# Substitutions in a minibinder against a Nocardioides nuclear transport factor 2 family protein

The target is a nuclear transport factor 2 family protein from Nocardioides.

Target sequence: MLDDPHQVVVRALDALAADLADGDVVAAAEHFVAWGSIWGDELREEALGSAEVAAYLTHVVRGPHTLRWDVEQSWACRRASQVWFVADADVVLRPRGTDGPSERRAARVSGVLVADGGRWRFELFAGFQAAVLPPLRLVGVSP

Starting binder sequence: MKEELKEKIKNASSLTNPEKIILLGLVYAEDEDEDVESSFVSKKDLTEEELKKEFDKFIEDFLK

Modelled complex:
């Protein structure tokens, strides 16, 4: 019995967000396979492989807000040991270290998840918006 | 899935190359329906007819 593709996506996003909120870059990076990638919205914006992914996630956890994705709609399919998806979500931003109000911003995320080591991990995470997450250029991974 | 949608995805200036690859993969999965489980899910309380229209809008919004 295989999990519903939508639930796989929501759980993967929630688990990544939780580890980022804890500031745990090591745990957050484990949500990606070693060959995994993060792609921004410009041609040169990518983090390819574990070192670049970890560097980007380090930049994310040092930001002034935690984030989580509140998925509004998704189109997902499971094919063999992969789940492919596109989703509309709100990014919910909360200030770190205070009880300030949360802020919601519309975002579009997409990617490929693979079953690896008993869990679903991102092979590809695309659709990062510069206004939502730090630009990949700030971490020096641009070609 | 219609060849028109595939061409719209390939030509959409709003999409990065990874996003095109992912969307094309989803379109091909809809066409080849063996060992593939696919779903469109919305938080909105929609009838089946409304969900079909919502899916079309969802796709069109990606291609803007």
């Amino acid at each position: 019995m295989l999990d519903d593709p939508h639930q796989v996506v929501v759980r993967a996003l929630d688990a990544l967000a939780a580890d980022l909120a804890d500031g745990d870059v090591v745990a957050a990076a484990e949500h990606f396979v070693a060959w995994g990638s993060i792609w921004g919205d410009e041609l040169r914006e990518e983090a390819l492989g574990s070192a670049e992914v970890a560097a980007y996630l380090t930049h994310v956890v040092r930001g002034p807000h935690t984030l989580r994705w509140d998925v509004e709609q998704s189109w997902a399919c499971r094919r063999a040991s992969q789940v492919w998806f596109v989703a509309d979500a709100d990014v919910v931003l909360r200030p770190r270290g205070t009880d300030g109000p949360s802020e919601r911003r519309a975002a579009r995320v997409s990617g490929v998840l693979v079953a690896d080591g008993g869990r679903w991990r991102f092979e590809l995470f695309a659709g990062f918006q510069a206004a939502v997450l730090p630009p990949l250029r700030l971490v020096g991974v641009s070609p | 899935m219609k060849e028109e949608l595939k061409e719209k995805i390939k030509n959409a200036s709003s999409l990065t190359n990874p996003e095109k690859i992912i969307l094309l993969g989803l379109v091909y999965a809809e066409d080849e329906d063996e060992d593939v489980e696919s779903s469109f899910v919305s938080k909105k309380d929609l009838t089946e007819e409304e969900l079909k229209k919502e899916f079309d809008k969802f796709i069109e919004d990606f291609l803007k």

All structures and binding outcomes described here came from computational prediction, and none was measured.

## 1. L26E

With L26E, predicted affinity fell sharply relative to the starting design, the first incumbent. The leucine, in the binder's second helix, had lain across target W75, A76, C77, W84, F85 and V86. Glutamate made no stable contact, and binder E30 also lost its hold on target W75. This largely nonpolar patch of sheet probably could not compensate a buried carboxylate for its lost water.

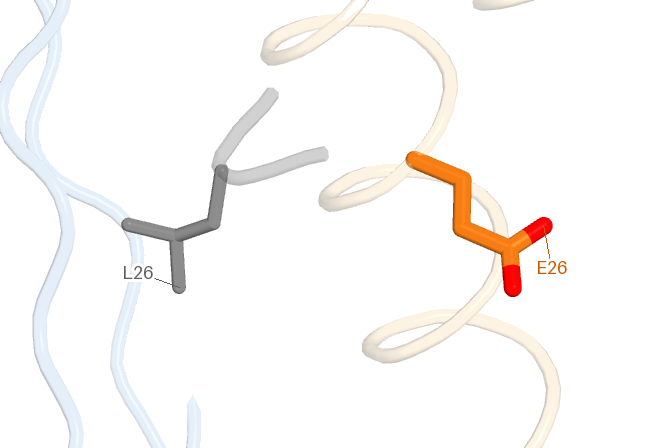
L26E with the old binder laid onto the new pose, the old side chain gray and the new one orange; target residues, blue in these close-ups, are too distant to be drawn here. These views use one predicted model apiece and draw its polar contacts as dashes; a bond that most other predictions lack is treated as absent in the text.

## 2. F40W/F58V

The F40W/F58V candidate came out far behind in the prediction and could not be placed reliably on the target. F40, on the binder's strand, had rested against target Q73, S74 and W75, while F58, in the third helix, covered target Q73, W75 and V86 through D88. Tryptophan may have crowded the site, or valine left a cavity; the pair did not separate these possibilities.

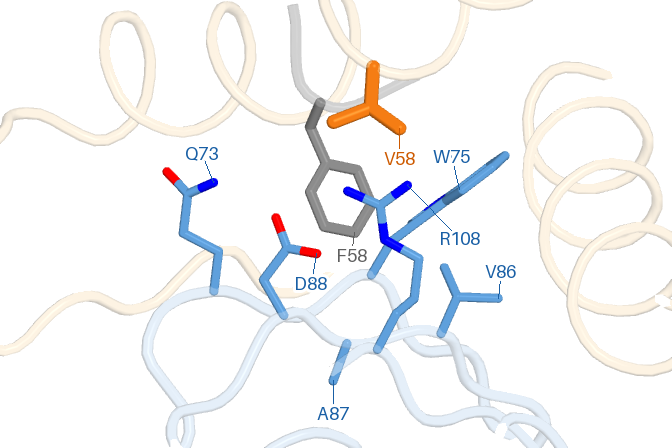
F58V laid onto the earlier design's pose, with target Q73, W75, V86, A87, D88 and R108.

## 3. I59E

The modelled interface deteriorated severely with I59E, leaving no dependable binding geometry. This third-helix isoleucine had touched only target W75. It probably helped shield the indole from water, a job poorly suited to a charged side chain, and may also have supported the binder's own core.

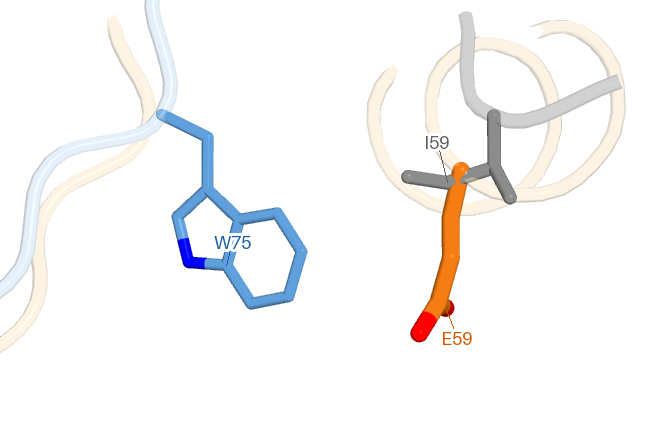
I59E beside target W75.

## 4. L23F

L23F left predicted affinity essentially unchanged, and the incumbent stayed. Phenylalanine met target W75 and V86 from the second helix just as leucine had. The site apparently had room for a larger hydrophobic group but offered it no new partner.

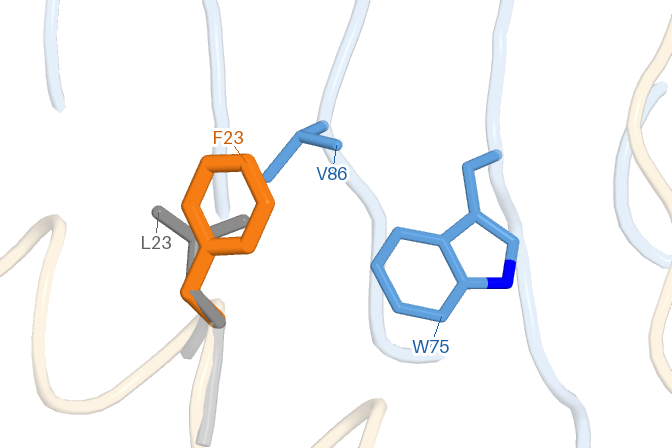
L23F with target W75 and V86.

## 5. I22E

Predicted affinity decreased greatly with I22E. From the second helix, isoleucine had contacted target W84, S110 and G111. Glutamate reached target V86 and hydrogen-bonded to S110, but gave up W84 and G111, while binder L23 and L26 lost target V86 and A76, respectively. Even with another new hydrogen bond, from binder E54 to target Q73, polar contacts seemed a poor exchange for the nonpolar fit.

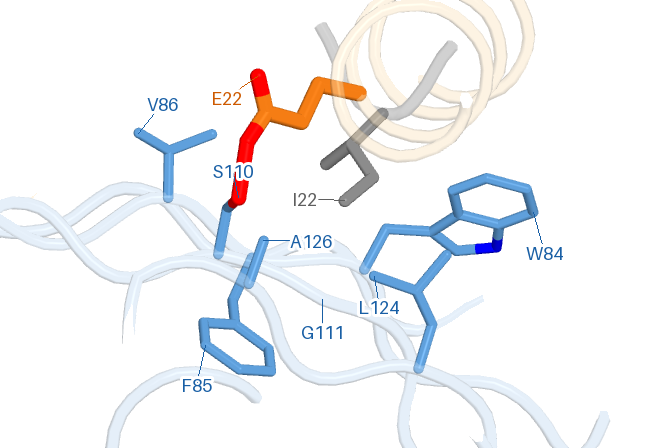
I22E among target W84, F85, V86, S110 and G111.

## 6. L23D/E54D

L23D/E54D finished far behind the incumbent in the prediction, with no credible bound arrangement. L23D put a short, charged side chain where leucine had met target W75 and V86, and E54D shortened a third-helix residue that had touched target Q73. Burying the aspartate at position 23 seemed the likelier cause, although neither substitution was tested alone.

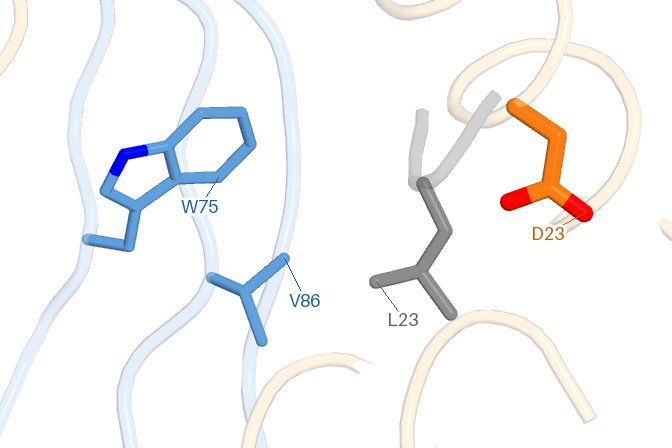
L23D next to target W75 and V86.

## 7. F55M

With F55M, the modelled interface held about level, and the substitution was not kept. Methionine preserved the contact from the third helix to target W75, though binder S38 lost touch with target C77. An aromatic ring appeared dispensable here, with a long, flexible chain able to stand in.

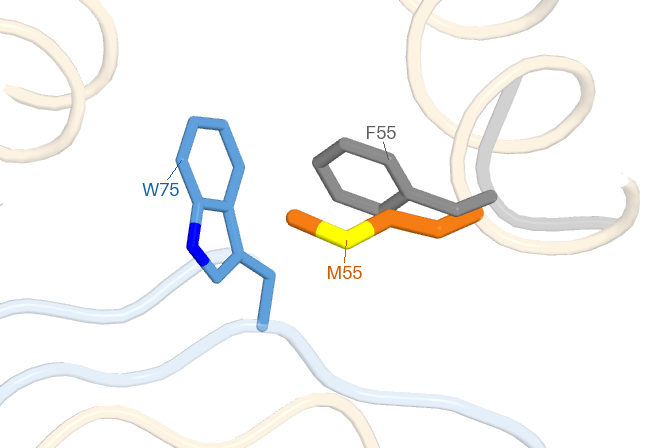
F55M beside target W75.

## 8. V36A

Predicted affinity rose with V36A, and this candidate became the incumbent. Valine, in the loop before the binder's strand, had leaned on target R79; alanine only grazed target C77, R78 and R79. The gains lay nearby, where binder Y28 and A29 now contacted target R79 and binder D33 formed a salt bridge with it. Removing the branched side chain probably let the arginine settle against these better partners.

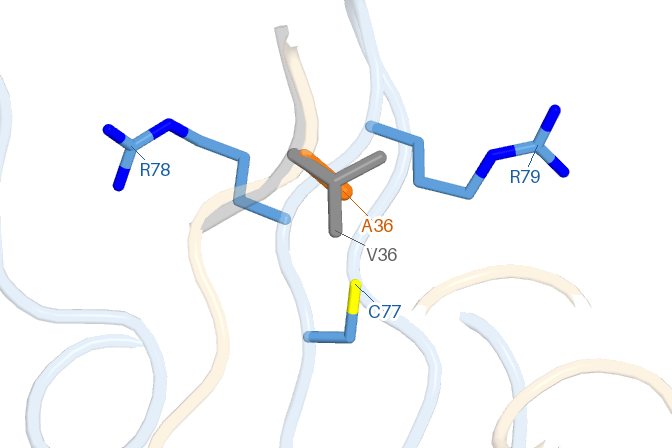
V36A near target C77, R78 and R79.

## 9. I22L/L23V

Predicted affinity was much lower for I22L/L23V. Leucine at position 22 kept the contacts with target W84, S110 and G111, but valine at 23 scarcely reached target W75 and V86, and binder Y28 lost target R79. Valine may have been too short, or its beta branch awkward in the helix. The altered shape at position 22 could also have contributed.

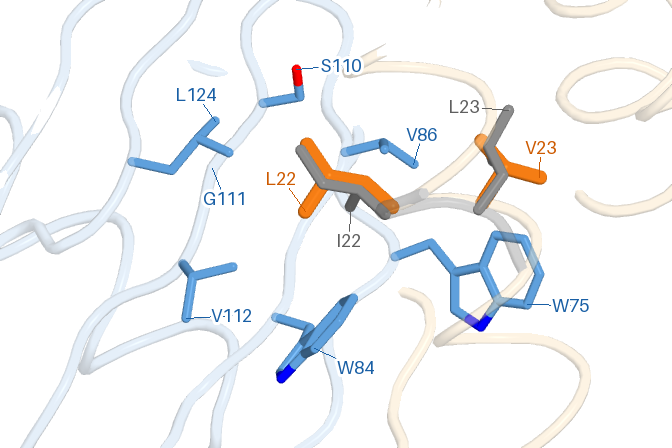
I22L/L23V with target W75, W84, V86, S110 and G111.

## 10. F62W

The modelled interface improved with F62W, which joined V36A in the incumbent. Near the end of the third helix, phenylalanine had contacted target V86 and R108, with a backbone hydrogen bond to the latter. Tryptophan kept these, took over target A87 from binder F58 and hydrogen-bonded to target D88. Binder D61 also gained a backbone hydrogen bond to target R108. The indole seemed well matched to this boundary between nonpolar and charged surface, offering both a broad ring and an NH donor.

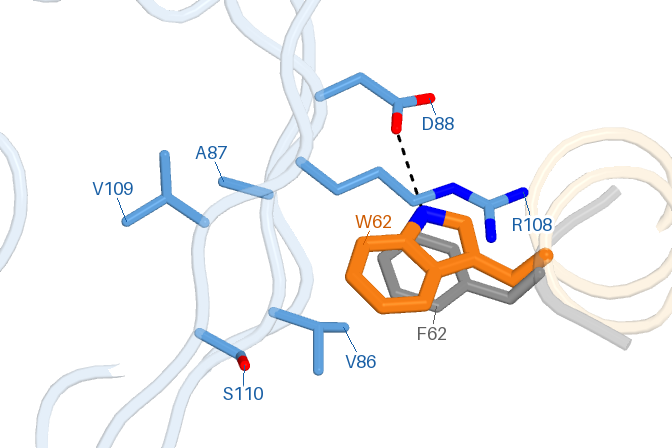
F62W with target V86, A87, D88 and R108.

## 11. I22M

I22M came out behind in the prediction and was dropped. Methionine retained target W84, S110 and G111 and extended to V112 and L124, so the contacts alone did not explain the result. Ordering a flexible chain may have cost more than the extra reach returned, compared with the more rigid isoleucine.

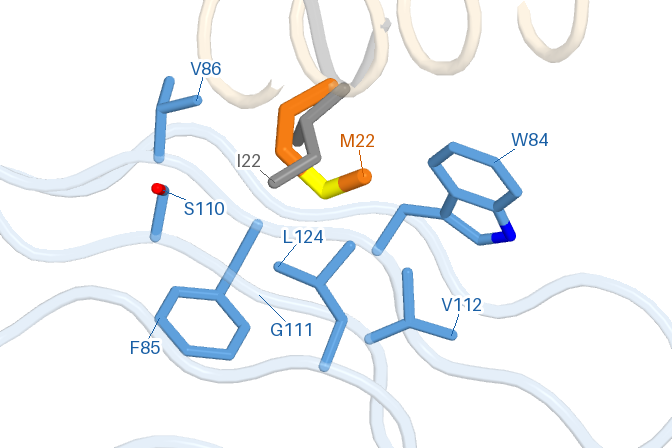
I22M among target W84, S110, G111, V112 and L124.

## 12. W62K

Predicted affinity decreased with W62K. Lysine formed a salt bridge with target D88 and still touched R108, but lost V86 and A87. Target R108 traded its backbone hydrogen bonds with binder residues 61 and 62 for one with binder S14 and a salt bridge with binder E19. The new charge pairs apparently could not replace the ring's nonpolar coverage.

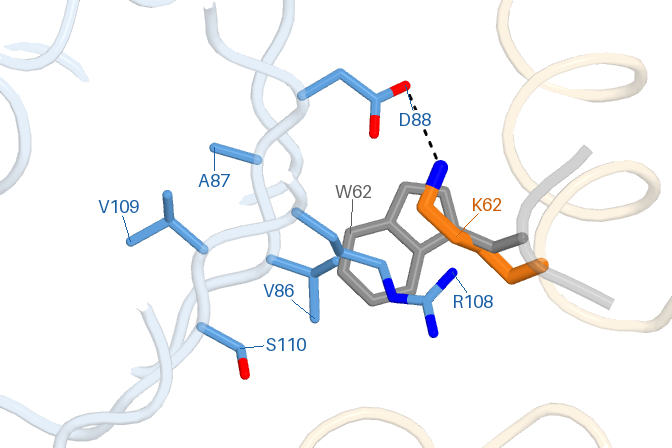
W62K with target V86, A87, D88 and R108.

## 13. F40Q

F40Q made the modelled interface deteriorate drastically, and the binder's placement became uncertain. Glutamine suits a strand well enough, but it is polar and lacks the flat face that phenylalanine had presented to target Q73, S74 and W75. This single substitution suggested that the ring was an important anchor.

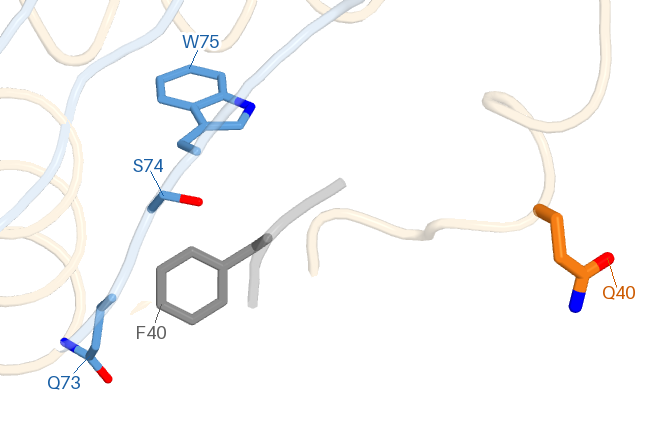
F40Q laid onto the earlier design's pose, with target Q73, S74 and W75.

## 14. L26D/F58I

For L26D/F58I, predicted affinity fell steeply, and no trustworthy complex emerged. Aspartate brought charge to the patch around target W75, W84 and V86, where glutamate had already fared badly. Isoleucine removed the ring that had spanned target Q73, W75, V86 and D88. The charge alone might have sufficed, so the cost of F58I remained unknown.

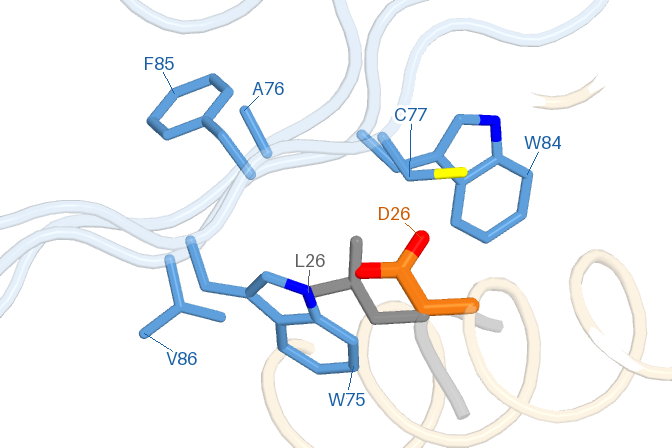
L26D with target W75, A76, C77, W84, F85 and V86.

## 15. K43N/W62F

The K43N/W62F candidate had lower predicted affinity than the incumbent. In the loop after the binder's strand, asparagine kept the contact and backbone hydrogen bond with target E72 but lost lysine's salt bridge to target D70. Phenylalanine gave up the hydrogen bond to target D88 and handed A87 back to binder F58. Since W62F reversed an earlier gain, it could have accounted for the decline, leaving the value of the salt bridge unresolved.

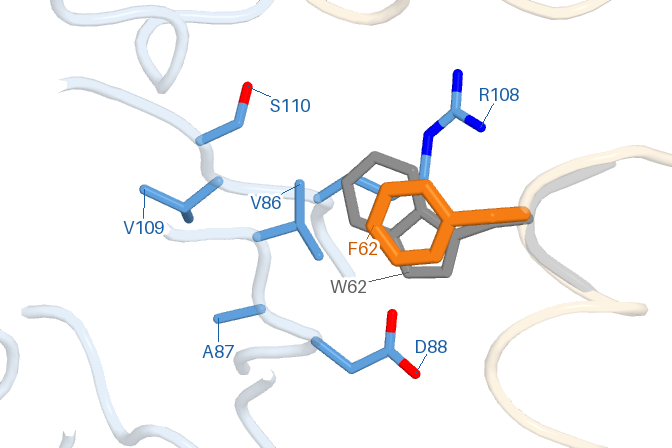
W62F with target V86, A87, D88 and R108.

## 16. Y28L/D61N

Y28L/D61N came out roughly even in the prediction and was not adopted. Leucine, in the second helix, lost the tyrosine's contact with target R79. Asparagine, in the third, kept the hydrogen bond to target R108, as expected for a bond made through the backbone. Binder E37 gained a contact with target R78, and binder S38 a hydrogen bond to target W75. Either the original side chains mattered little, or gains and losses cancelled.

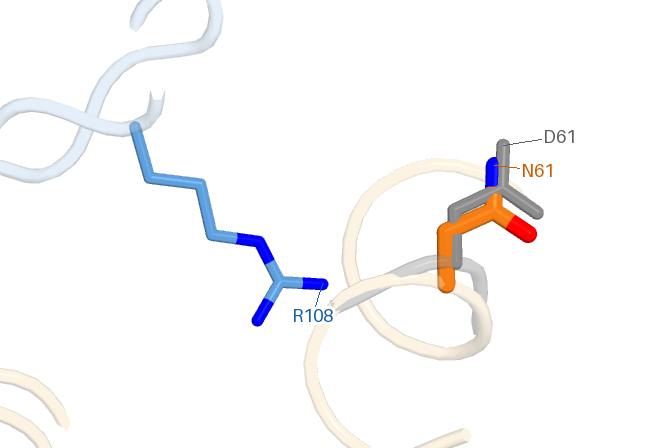
D61N beside target R108.

## 17. F40P

Predicted affinity was far lower with F40P, and the model found no convincing way to dock the binder. As with glutamine, the ring against target Q73, S74 and W75 was gone. Proline also lacks an amide hydrogen and restricts the backbone, so it probably distorted the strand between binder S39 and V41, whose backbones had paired with target A76 and S74.

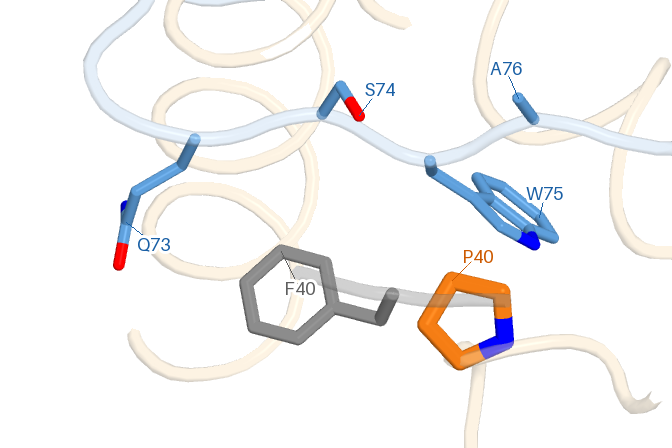
F40P laid onto the earlier design's pose, with target Q73, S74, W75 and A76.

## 18. E30V

With E30V, the modelled interface deteriorated substantially. This second-helix glutamate had lain against target W75 and hydrogen-bonded to it, whereas valine merely brushed target C77. Binder L23 also lost target W75, and binder I22 lost W84, despite small gains elsewhere. The long acidic side chain probably accepted a bond from the indole NH and helped position the helix, which valine could not do.

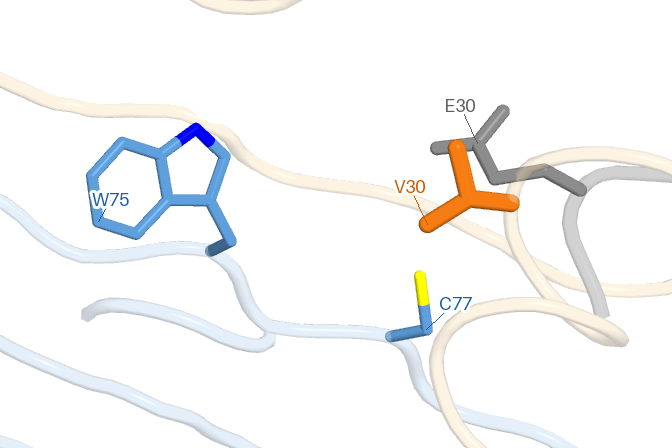
E30V near target W75 and C77.

## 19. V41Y/F55K

Predicted affinity increased with V41Y/F55K, and both substitutions were carried forward. On the binder's strand, tyrosine kept the contact with target H6 and the backbone bond to S74 while reaching E72. Lysine still touched target W75, plausibly through its aliphatic stem, consistent with the earlier tolerance of methionine. Binder K43 added a salt bridge to target E72, binder I22 gained target V86, and binder F58 lost target W75 but gained A87. Neither substitution could be credited alone.

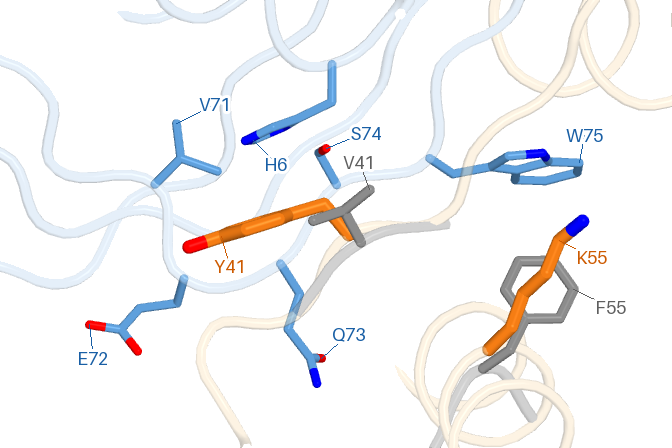
V41Y/F55K with target H6, E72, Q73, S74 and W75.

## The final design

The best design carried V36A/V41Y/F55K/F62W. Its predicted affinity was much higher than that of the starting binder, and its interface was modelled with confidence.

Final binder sequence: MKEELKEKIKNASSLTNPEKIILLGLVYAEDEDEDAESSFYSKKDLTEEELKKEKDKFIEDWLK

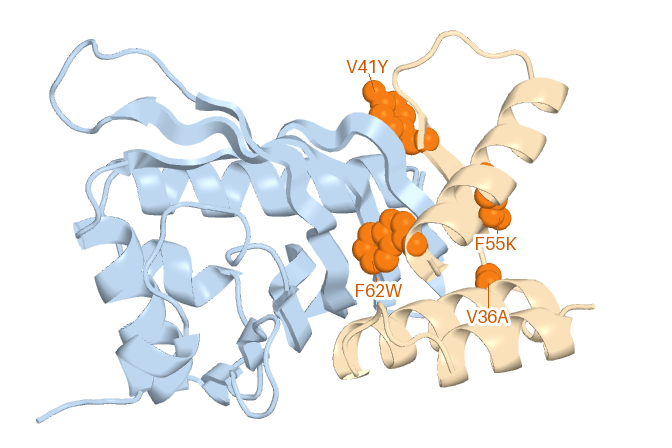
The whole final complex, with the target pale blue, the binder pale orange and the side chains that differ from the start shown as orange spheres.

## What this target wants from a binder

The predictions favored nonpolar coverage of the target's sheet around W75, W84 and V86. On the binder, that meant isoleucine at 22, leucine or phenylalanine at 23, leucine at 26, phenylalanine at 40 and isoleucine at 59. Binder F58 belonged to this surface too, though it was never changed alone. Position 55 was more permissive, accepting methionine and, alongside V41Y, lysine.

Polar interactions were favored around this core. Binder residues 37, 39, 41 and 43 paired through their backbones with target R78, A76, S74 and E72, and binder E30 hydrogen-bonded to target W75. The predictions preferred tryptophan at binder position 62, spanning target V86, D88 and R108, and a small residue at 36, which seemed to give binder D33 access to target R79.

The changes to avoid, by these predictions, were acidic side chains at binder positions 22, 26, 59 and probably 23, glutamine or proline at 40, and valine in place of E30. Methionine at 22 and lysine at 62 were also disfavored, though less severely: added reach or a new salt bridge did not guarantee a better modelled interface.